# Editing a nanobody against polyhydroxyalkanoic acid synthase

The binder covers a surface of helices and adjoining loops, where phenylalanine, leucine and methionine side chains lie among charged ones. The target is a bacterial polyhydroxyalkanoic acid synthase, possibly a single domain of it. All structures and binding outcomes here are computed predictions, not measurements.

Target sequence: MSEPVTVDIPHKLGKAEARRRVEQGFGKLADFIPGGSVTQHAWTGDSLSFTVEGMGQRIAARLDIAEDKVHAVVDLPPFLALFADKIRGKLAKEGPRLLE

Starting nanobody: EVQLVESGGGLVQPGGSLRLSCAASGFTFEEYPMSWVRQAPGKGLEWVATISEDGSRADYVDSVKGRFTISRDNAKKSLYLQMNSLRAEDTAVYYCAAFVPDENGPFRLRLYRGQGTLVTVSS

Numbering runs sequentially along each chain, not by an antibody scheme. All edits are in the binder, whose binding loops are CDR1, CDR2 and CDR3. Each step is made on the running best and compared with it.

## 1. P106L+L111M

In CDR3, P106 touches target E94 and L111 touches target P34. Adding P106L+L111M should make binding tighter, and this becomes the running best. L106 reaches target K28 and R97, while M111 stays against target P34. Leucine may suit the hydrocarbon stems of those basic side chains, but neither edit is tested alone.

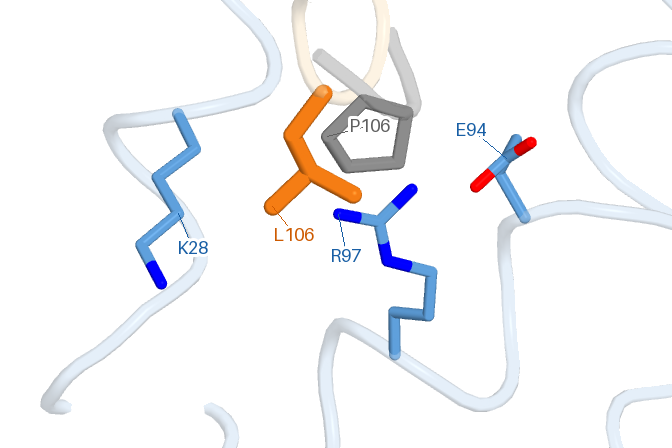
P106L near target K28, E94 and R97, with the old binder laid onto the new pose, the old side chain gray, the new one orange and target residues blue. These views use one predicted model apiece and draw its polar contacts as dashes; the description keeps to bonds found in a majority of the models.

## 2. F99E

F99, early in CDR3, lies against target P34, M55, F79 and F83. Under F99E, predicted affinity moves downward, so F99 stays. Of those partners, glutamate keeps only F83, and binder V37 loses target M55. A carboxylate probably pays for shedding water in this nonpolar patch.

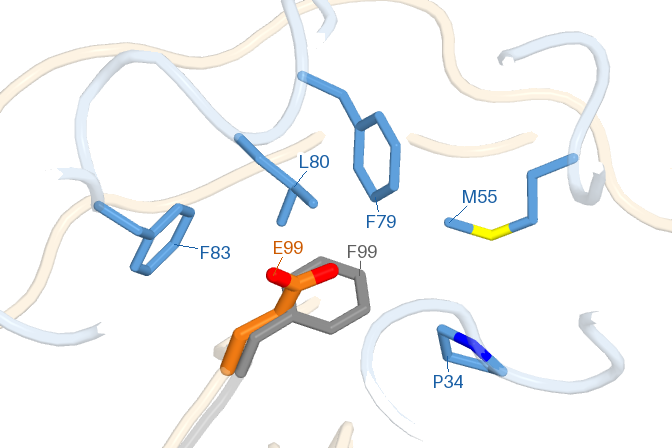
F99E among target P34, M55, F79 and F83.

## 3. P101F+L106P

In CDR3, P101 grazes target K90, and L106 meets target K28 and R97. The P101F+L106P variant's modelled grip is far tighter than before, making it the running best.

F101 nestles against target F32, F83, K86 and I87. The restored P106 only brushes target K90, but binder E103 and G105 gain backbone hydrogen bonds to that lysine. The ring plausibly fills hydrophobic space that proline could not reach, though the change at 106 may also help by reshaping the loop.

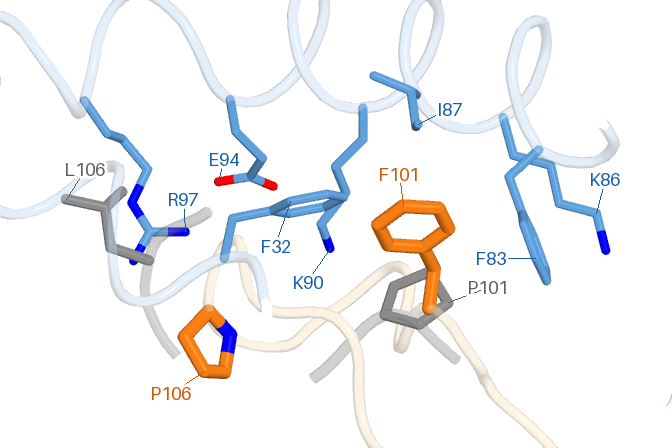
P101F+L106P with target F32, F83, K86, I87 and K90.

## 4. F101W+L109N

F101 contacts target F32, F83, K86 and I87. Farther along CDR3, L109 touches target F32 and F79 and shares a backbone hydrogen bond with F32. The model suggests that F101W+L109N leaves affinity about where it was, and the pair is set aside.

W101 keeps the ring's partners and adds target K90. N109 trades target F79 for P34 and hydrogen-bonds to the backbone of target D31 and F32. Both edits may be tolerated, or their effects may cancel.

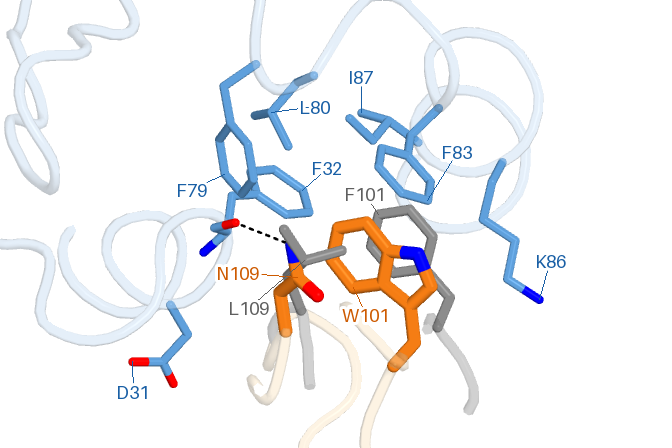
F101W+L109N with target D31, F32, F79, F83 and I87.

## 5. P33A

P33 in CDR1 rests on target L82. Adding P33A should make binding little different, so proline stays. Alanine only skims target L82 and F83, which suggests that the proline contact contributes little.

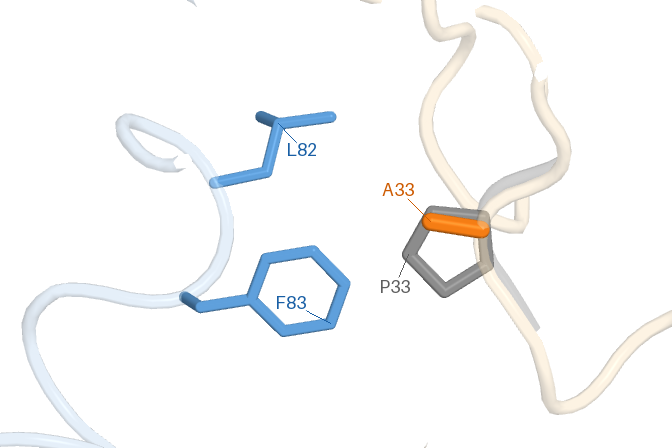
P33A beside target L82 and F83.

## 6. P106Q+L109D

P106 brushes target K90, while L109 lies against target F32 and F79. Under P106Q+L109D, computed affinity moves downward, and both edits are dropped.

Q106 makes a backbone hydrogen bond to target K90, and D109 forms a salt bridge with it. However, the leucine's contacts disappear, as do the bonds from binder E103 and G105 to that lysine. The new charge pair probably cannot repay the lost nonpolar contact and backbone pairing.

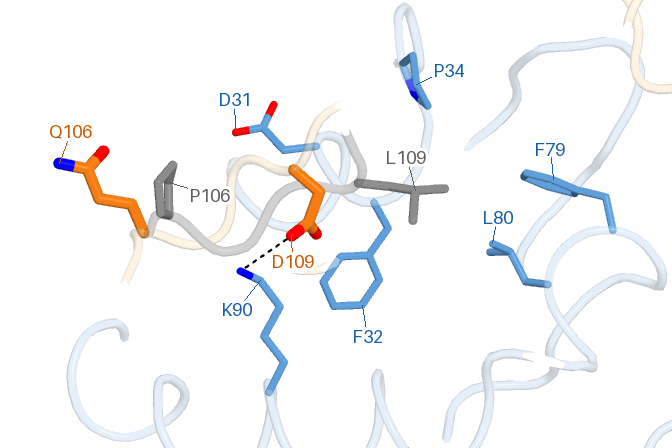
P106Q+L109D with target D31, F32, F79 and K90.

## 7. D59V+E103Q

D59 in CDR2 grazes target P78, and E103 in CDR3 has a backbone hydrogen bond to target K90. The D59V+E103Q variant's predicted grip is scarcely tighter or looser, leaving the running best unchanged. V59 and binder T50 pick up target L82, while Q103 has no steady contact. These changes may be minor or may offset each other.

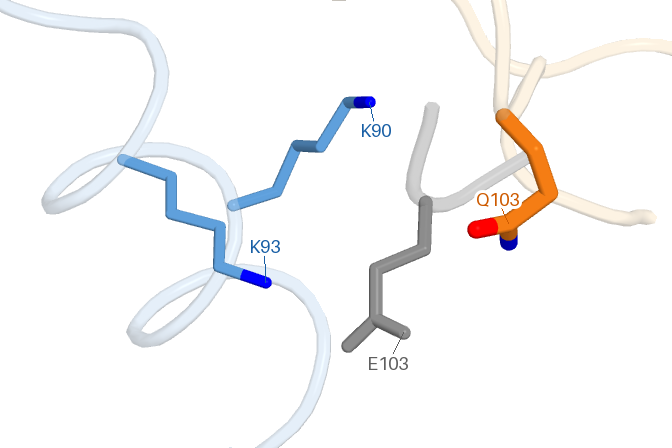
E103Q near target K90 and K93.

## 8. G105K+M111D

In CDR3, G105 makes a backbone hydrogen bond to target K90, and M111 lightly touches target P34 and M55. The model suggests that G105K+M111D leaves affinity roughly where it was, so neither is kept. K105 merely brushes target K90, and D111 target P34. Charge is probably tolerated because both sit at the edge of the interface.

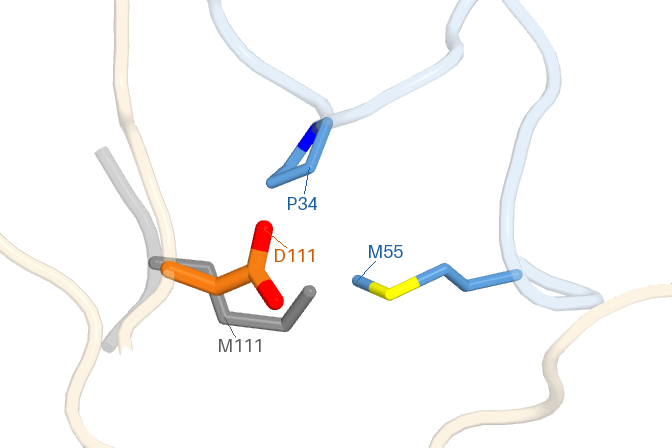
M111D near target P34 and M55.

## 9. F99G

F99 now presses against target M55 and F79. Adding F99G should make binding far weaker, and the edit is discarded. Glycine has only a faint contact with target F83, although binder M111 settles against target P34 and F79. Removing the ring likely leaves a hydrophobic gap that neighbours cannot adequately fill.

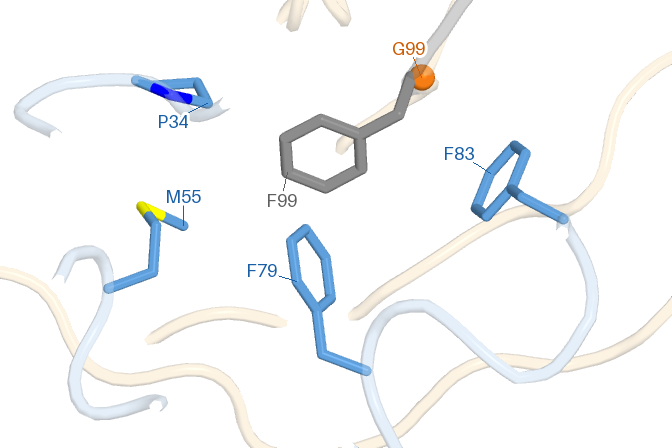
F99G among target P34, M55, F79 and F83.

## 10. F107E+R108K

In CDR3, F107 lies against target L29, F32, K90 and L91, while R108 skims target D31 and F32. Under F107E+R108K, expected affinity moves downward, and the running best stands.

K108 contacts target D31, but E107 sits near the like-charged target E94, and binder L109 loses its backbone bond to target F32. Repulsion and lost aromatic contact are the likely costs, though the lysine's share is unknown.

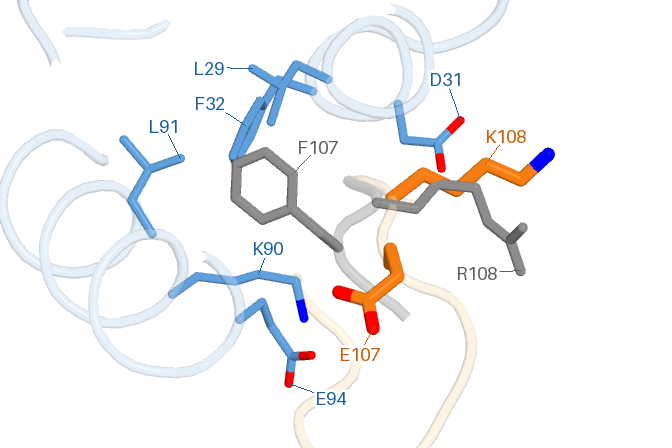
F107E+R108K with target L29, D31, F32, L91 and E94.

## 11. P33A+F99L

P33 touches target L82, and F99 touches target M55 and F79. The P33A+F99L variant's modelled grip is about as tight as before, and it is not carried forward. A33 grazes target L82, while L99 meets target F79 and F83. Since P33A alone changes little, leucine appears to supply enough nonpolar bulk at 99 without a ring.

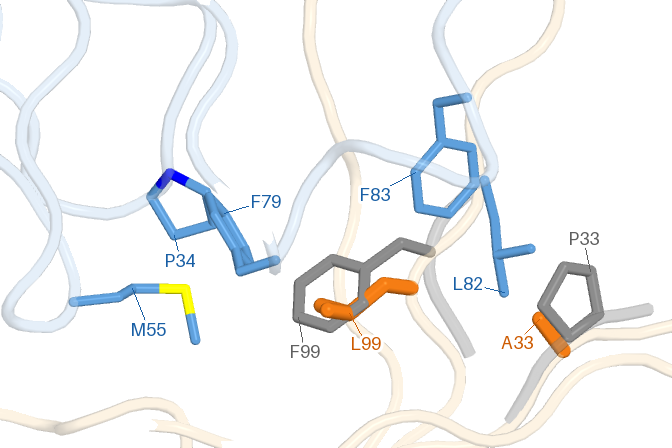
P33A+F99L with target M55, F79, L82 and F83.

## 12. P33D+N104S

P33 rests on target L82, and N104 in CDR3 brushes target K90 and K93. The model suggests that P33D+N104S leaves affinity essentially where it was, so the running best holds. D33 still contacts target L82, and S104 remains just within reach of target K90. Neither original side chain seems essential.

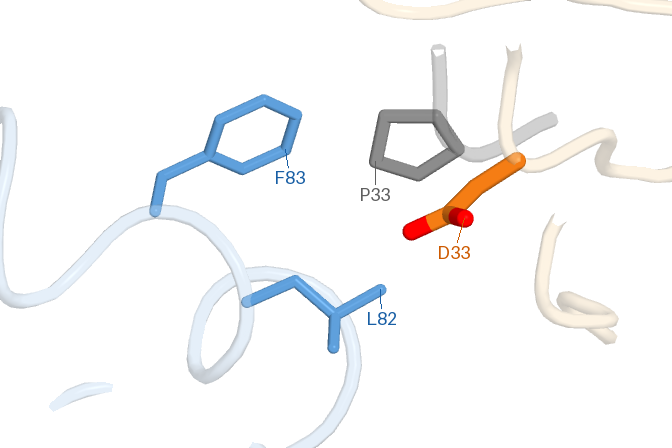
P33D beside target L82 and F83.

## 13. P106Y+F107A

P106 grazes target K90, and F107 covers target L29, F32, K90 and L91. Adding P106Y+F107A should make binding weaker, and the pair is dropped.

Y106 reaches target K28 and L98, but A107 retains only target F32 and K90. Binder F101 loses contact with target F32, and binder L109 loses its backbone bond there. A ring next door apparently cannot replace the one at 107, although the edits are not separated.

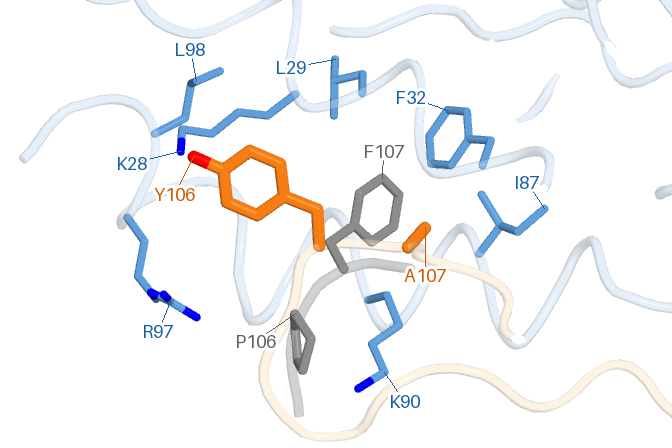
P106Y+F107A with target K28, L29, F32, K90 and L98.

## 14. F101Y

F101 sits against target F32, F83, K86 and I87. Under F101Y, predicted affinity hardly moves, so phenylalanine stays. Y101 contacts target F83, I87 and K90, and the backbone bond of binder L109 shifts from target F32 to D31. This site, bordered by lysines, seems able to accommodate a hydroxyl.

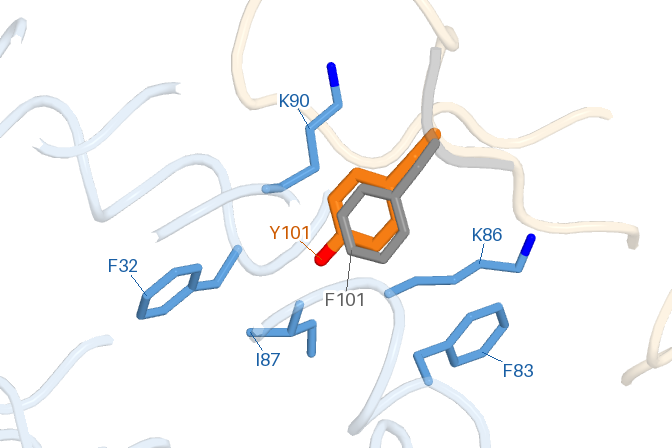
F101Y among target F32, F83, K86, I87 and K90.

## 15. F99Y+P106T

F99 contacts target M55 and F79, while P106 skims target K90. The F99Y+P106T variant's computed grip is looser than before, and it is set aside.

Y99 meets target P34, F79 and F83, and T106 gains a backbone bond to target K90. Binder G105 and L109 lose their backbone bonds to the target. The cost could come from a hydroxyl in nonpolar surroundings, a loop freed of its proline, or both.

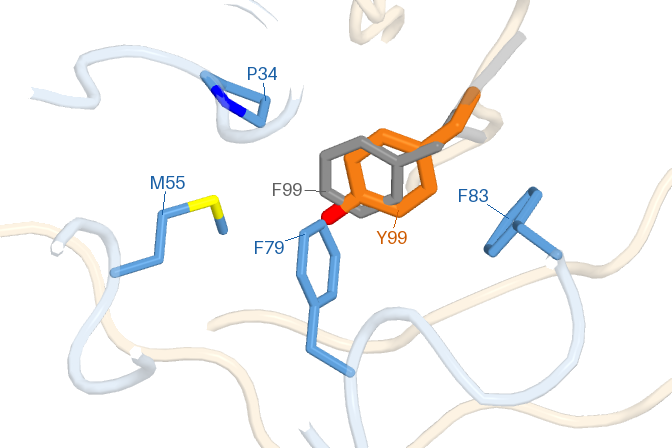
F99Y among target P34, M55, F79 and F83.

## 16. F99L+F101W

F99 lies on target M55 and F79, and F101 on target F32, F83, K86 and I87. The model suggests that F99L+F101W leaves affinity near where it was, so both phenylalanines remain.

L99 touches target F79 and F83, and W101 trades target F83 for K90. Binder E53 gains a salt bridge to target K86, while binder E103 and G105 lose their bonds to target K90. Bulky hydrophobic replacements seem acceptable at both sites, consistent with steps 4 and 11.

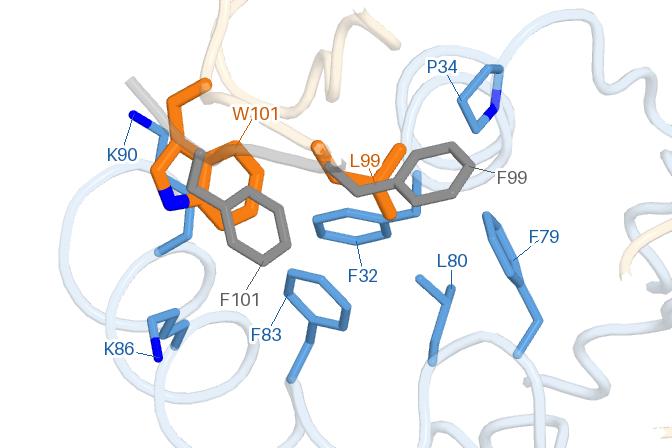
F99L+F101W with target F32, F79, F83, K86 and K90.

## 17. I51V+F99Y

I51 in CDR2 grazes target L82, and F99 meets target M55 and F79. Adding I51V+F99Y should make binding far weaker, and neither edit is kept.

V51 still grazes target L82, and Y99 again contacts target P34, F79 and F83. The shared loss with step 15 casts suspicion on the hydroxyl, but tyrosine is not tested alone, and the contacts do not explain the larger drop.

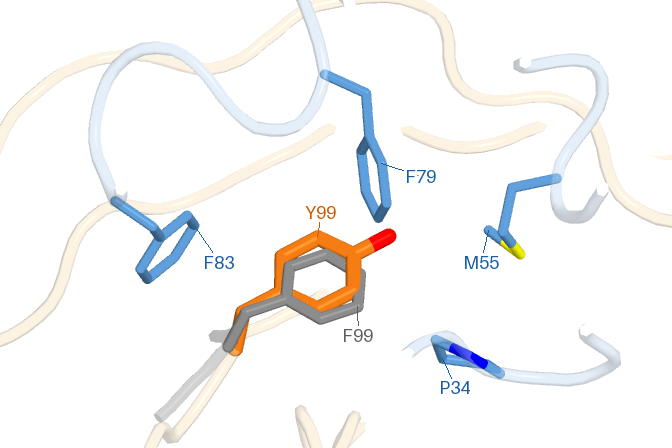
F99Y with target P34, M55, F79 and F83.

## 18. G105V

G105 makes a backbone hydrogen bond to target K90. Under G105V, predicted affinity moves upward, and this becomes the running best.

V105 only brushes target D31, and both it and binder E103 lack the bond to target K90. Binder T50, F99 and P106 gain target L82, P34 and E94 respectively, while binder V37 and L45 lose target M55. Valine's own contact does not explain the gain; it may restrict the loop to a better-fitting shape.

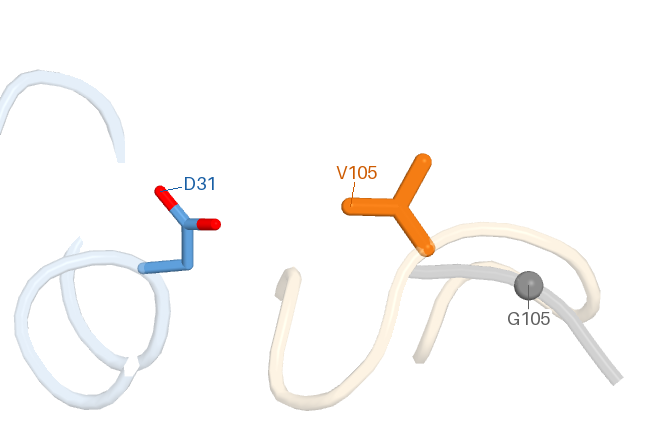
G105V near target D31, with the old binder laid onto the new pose.

## What this target wants

The overall best carries P101F+G105V+L111M. It is predicted to bind far more tightly than the start, with a confidently modelled interface.

Final sequence: EVQLVESGGGLVQPGGSLRLSCAASGFTFEEYPMSWVRQAPGKGLEWVATISEDGSRADYVDSVKGRFTISRDNAKKSLYLQMNSLRAEDTAVYYCAAFVFDENVPFRLRMYRGQGTLVTVSS

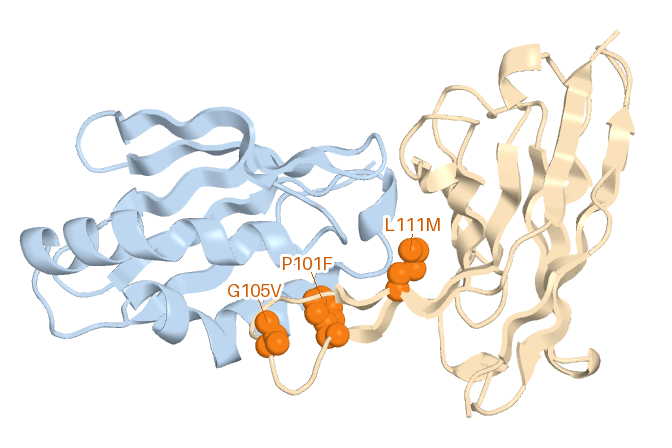
The whole final complex, with the target pale blue, the binder pale orange and the side chains that differ from the start as orange spheres.

The predictions favor a hydrophobic CDR3. Binder position 99 wants phenylalanine or leucine against the patch around target F79 and F83. Position 101 suits phenylalanine, tyrosine or tryptophan near target I87. Phenylalanine fares best of those tried at 107, against target L29, F32 and L91. At 109, leucine and apparently asparagine preserve backbone pairing with target D31 or F32. Valine is favored over glycine at 105, perhaps for loop shape.

Outside CDR3, binder W47 covers target P78 and F79, and binder T50, S52 and R57 meet target L82, though no edit tests them. Binder positions 33, 59, 103, 104 and 111 appear tolerant.

The predictions disfavor glycine or glutamate at 99 and, on the evidence of paired edits, tyrosine at 99, alanine or glutamate at 107, and aspartate at 109. Keeping the nonpolar surface covered appears to matter more than adding polar bonds to target K90.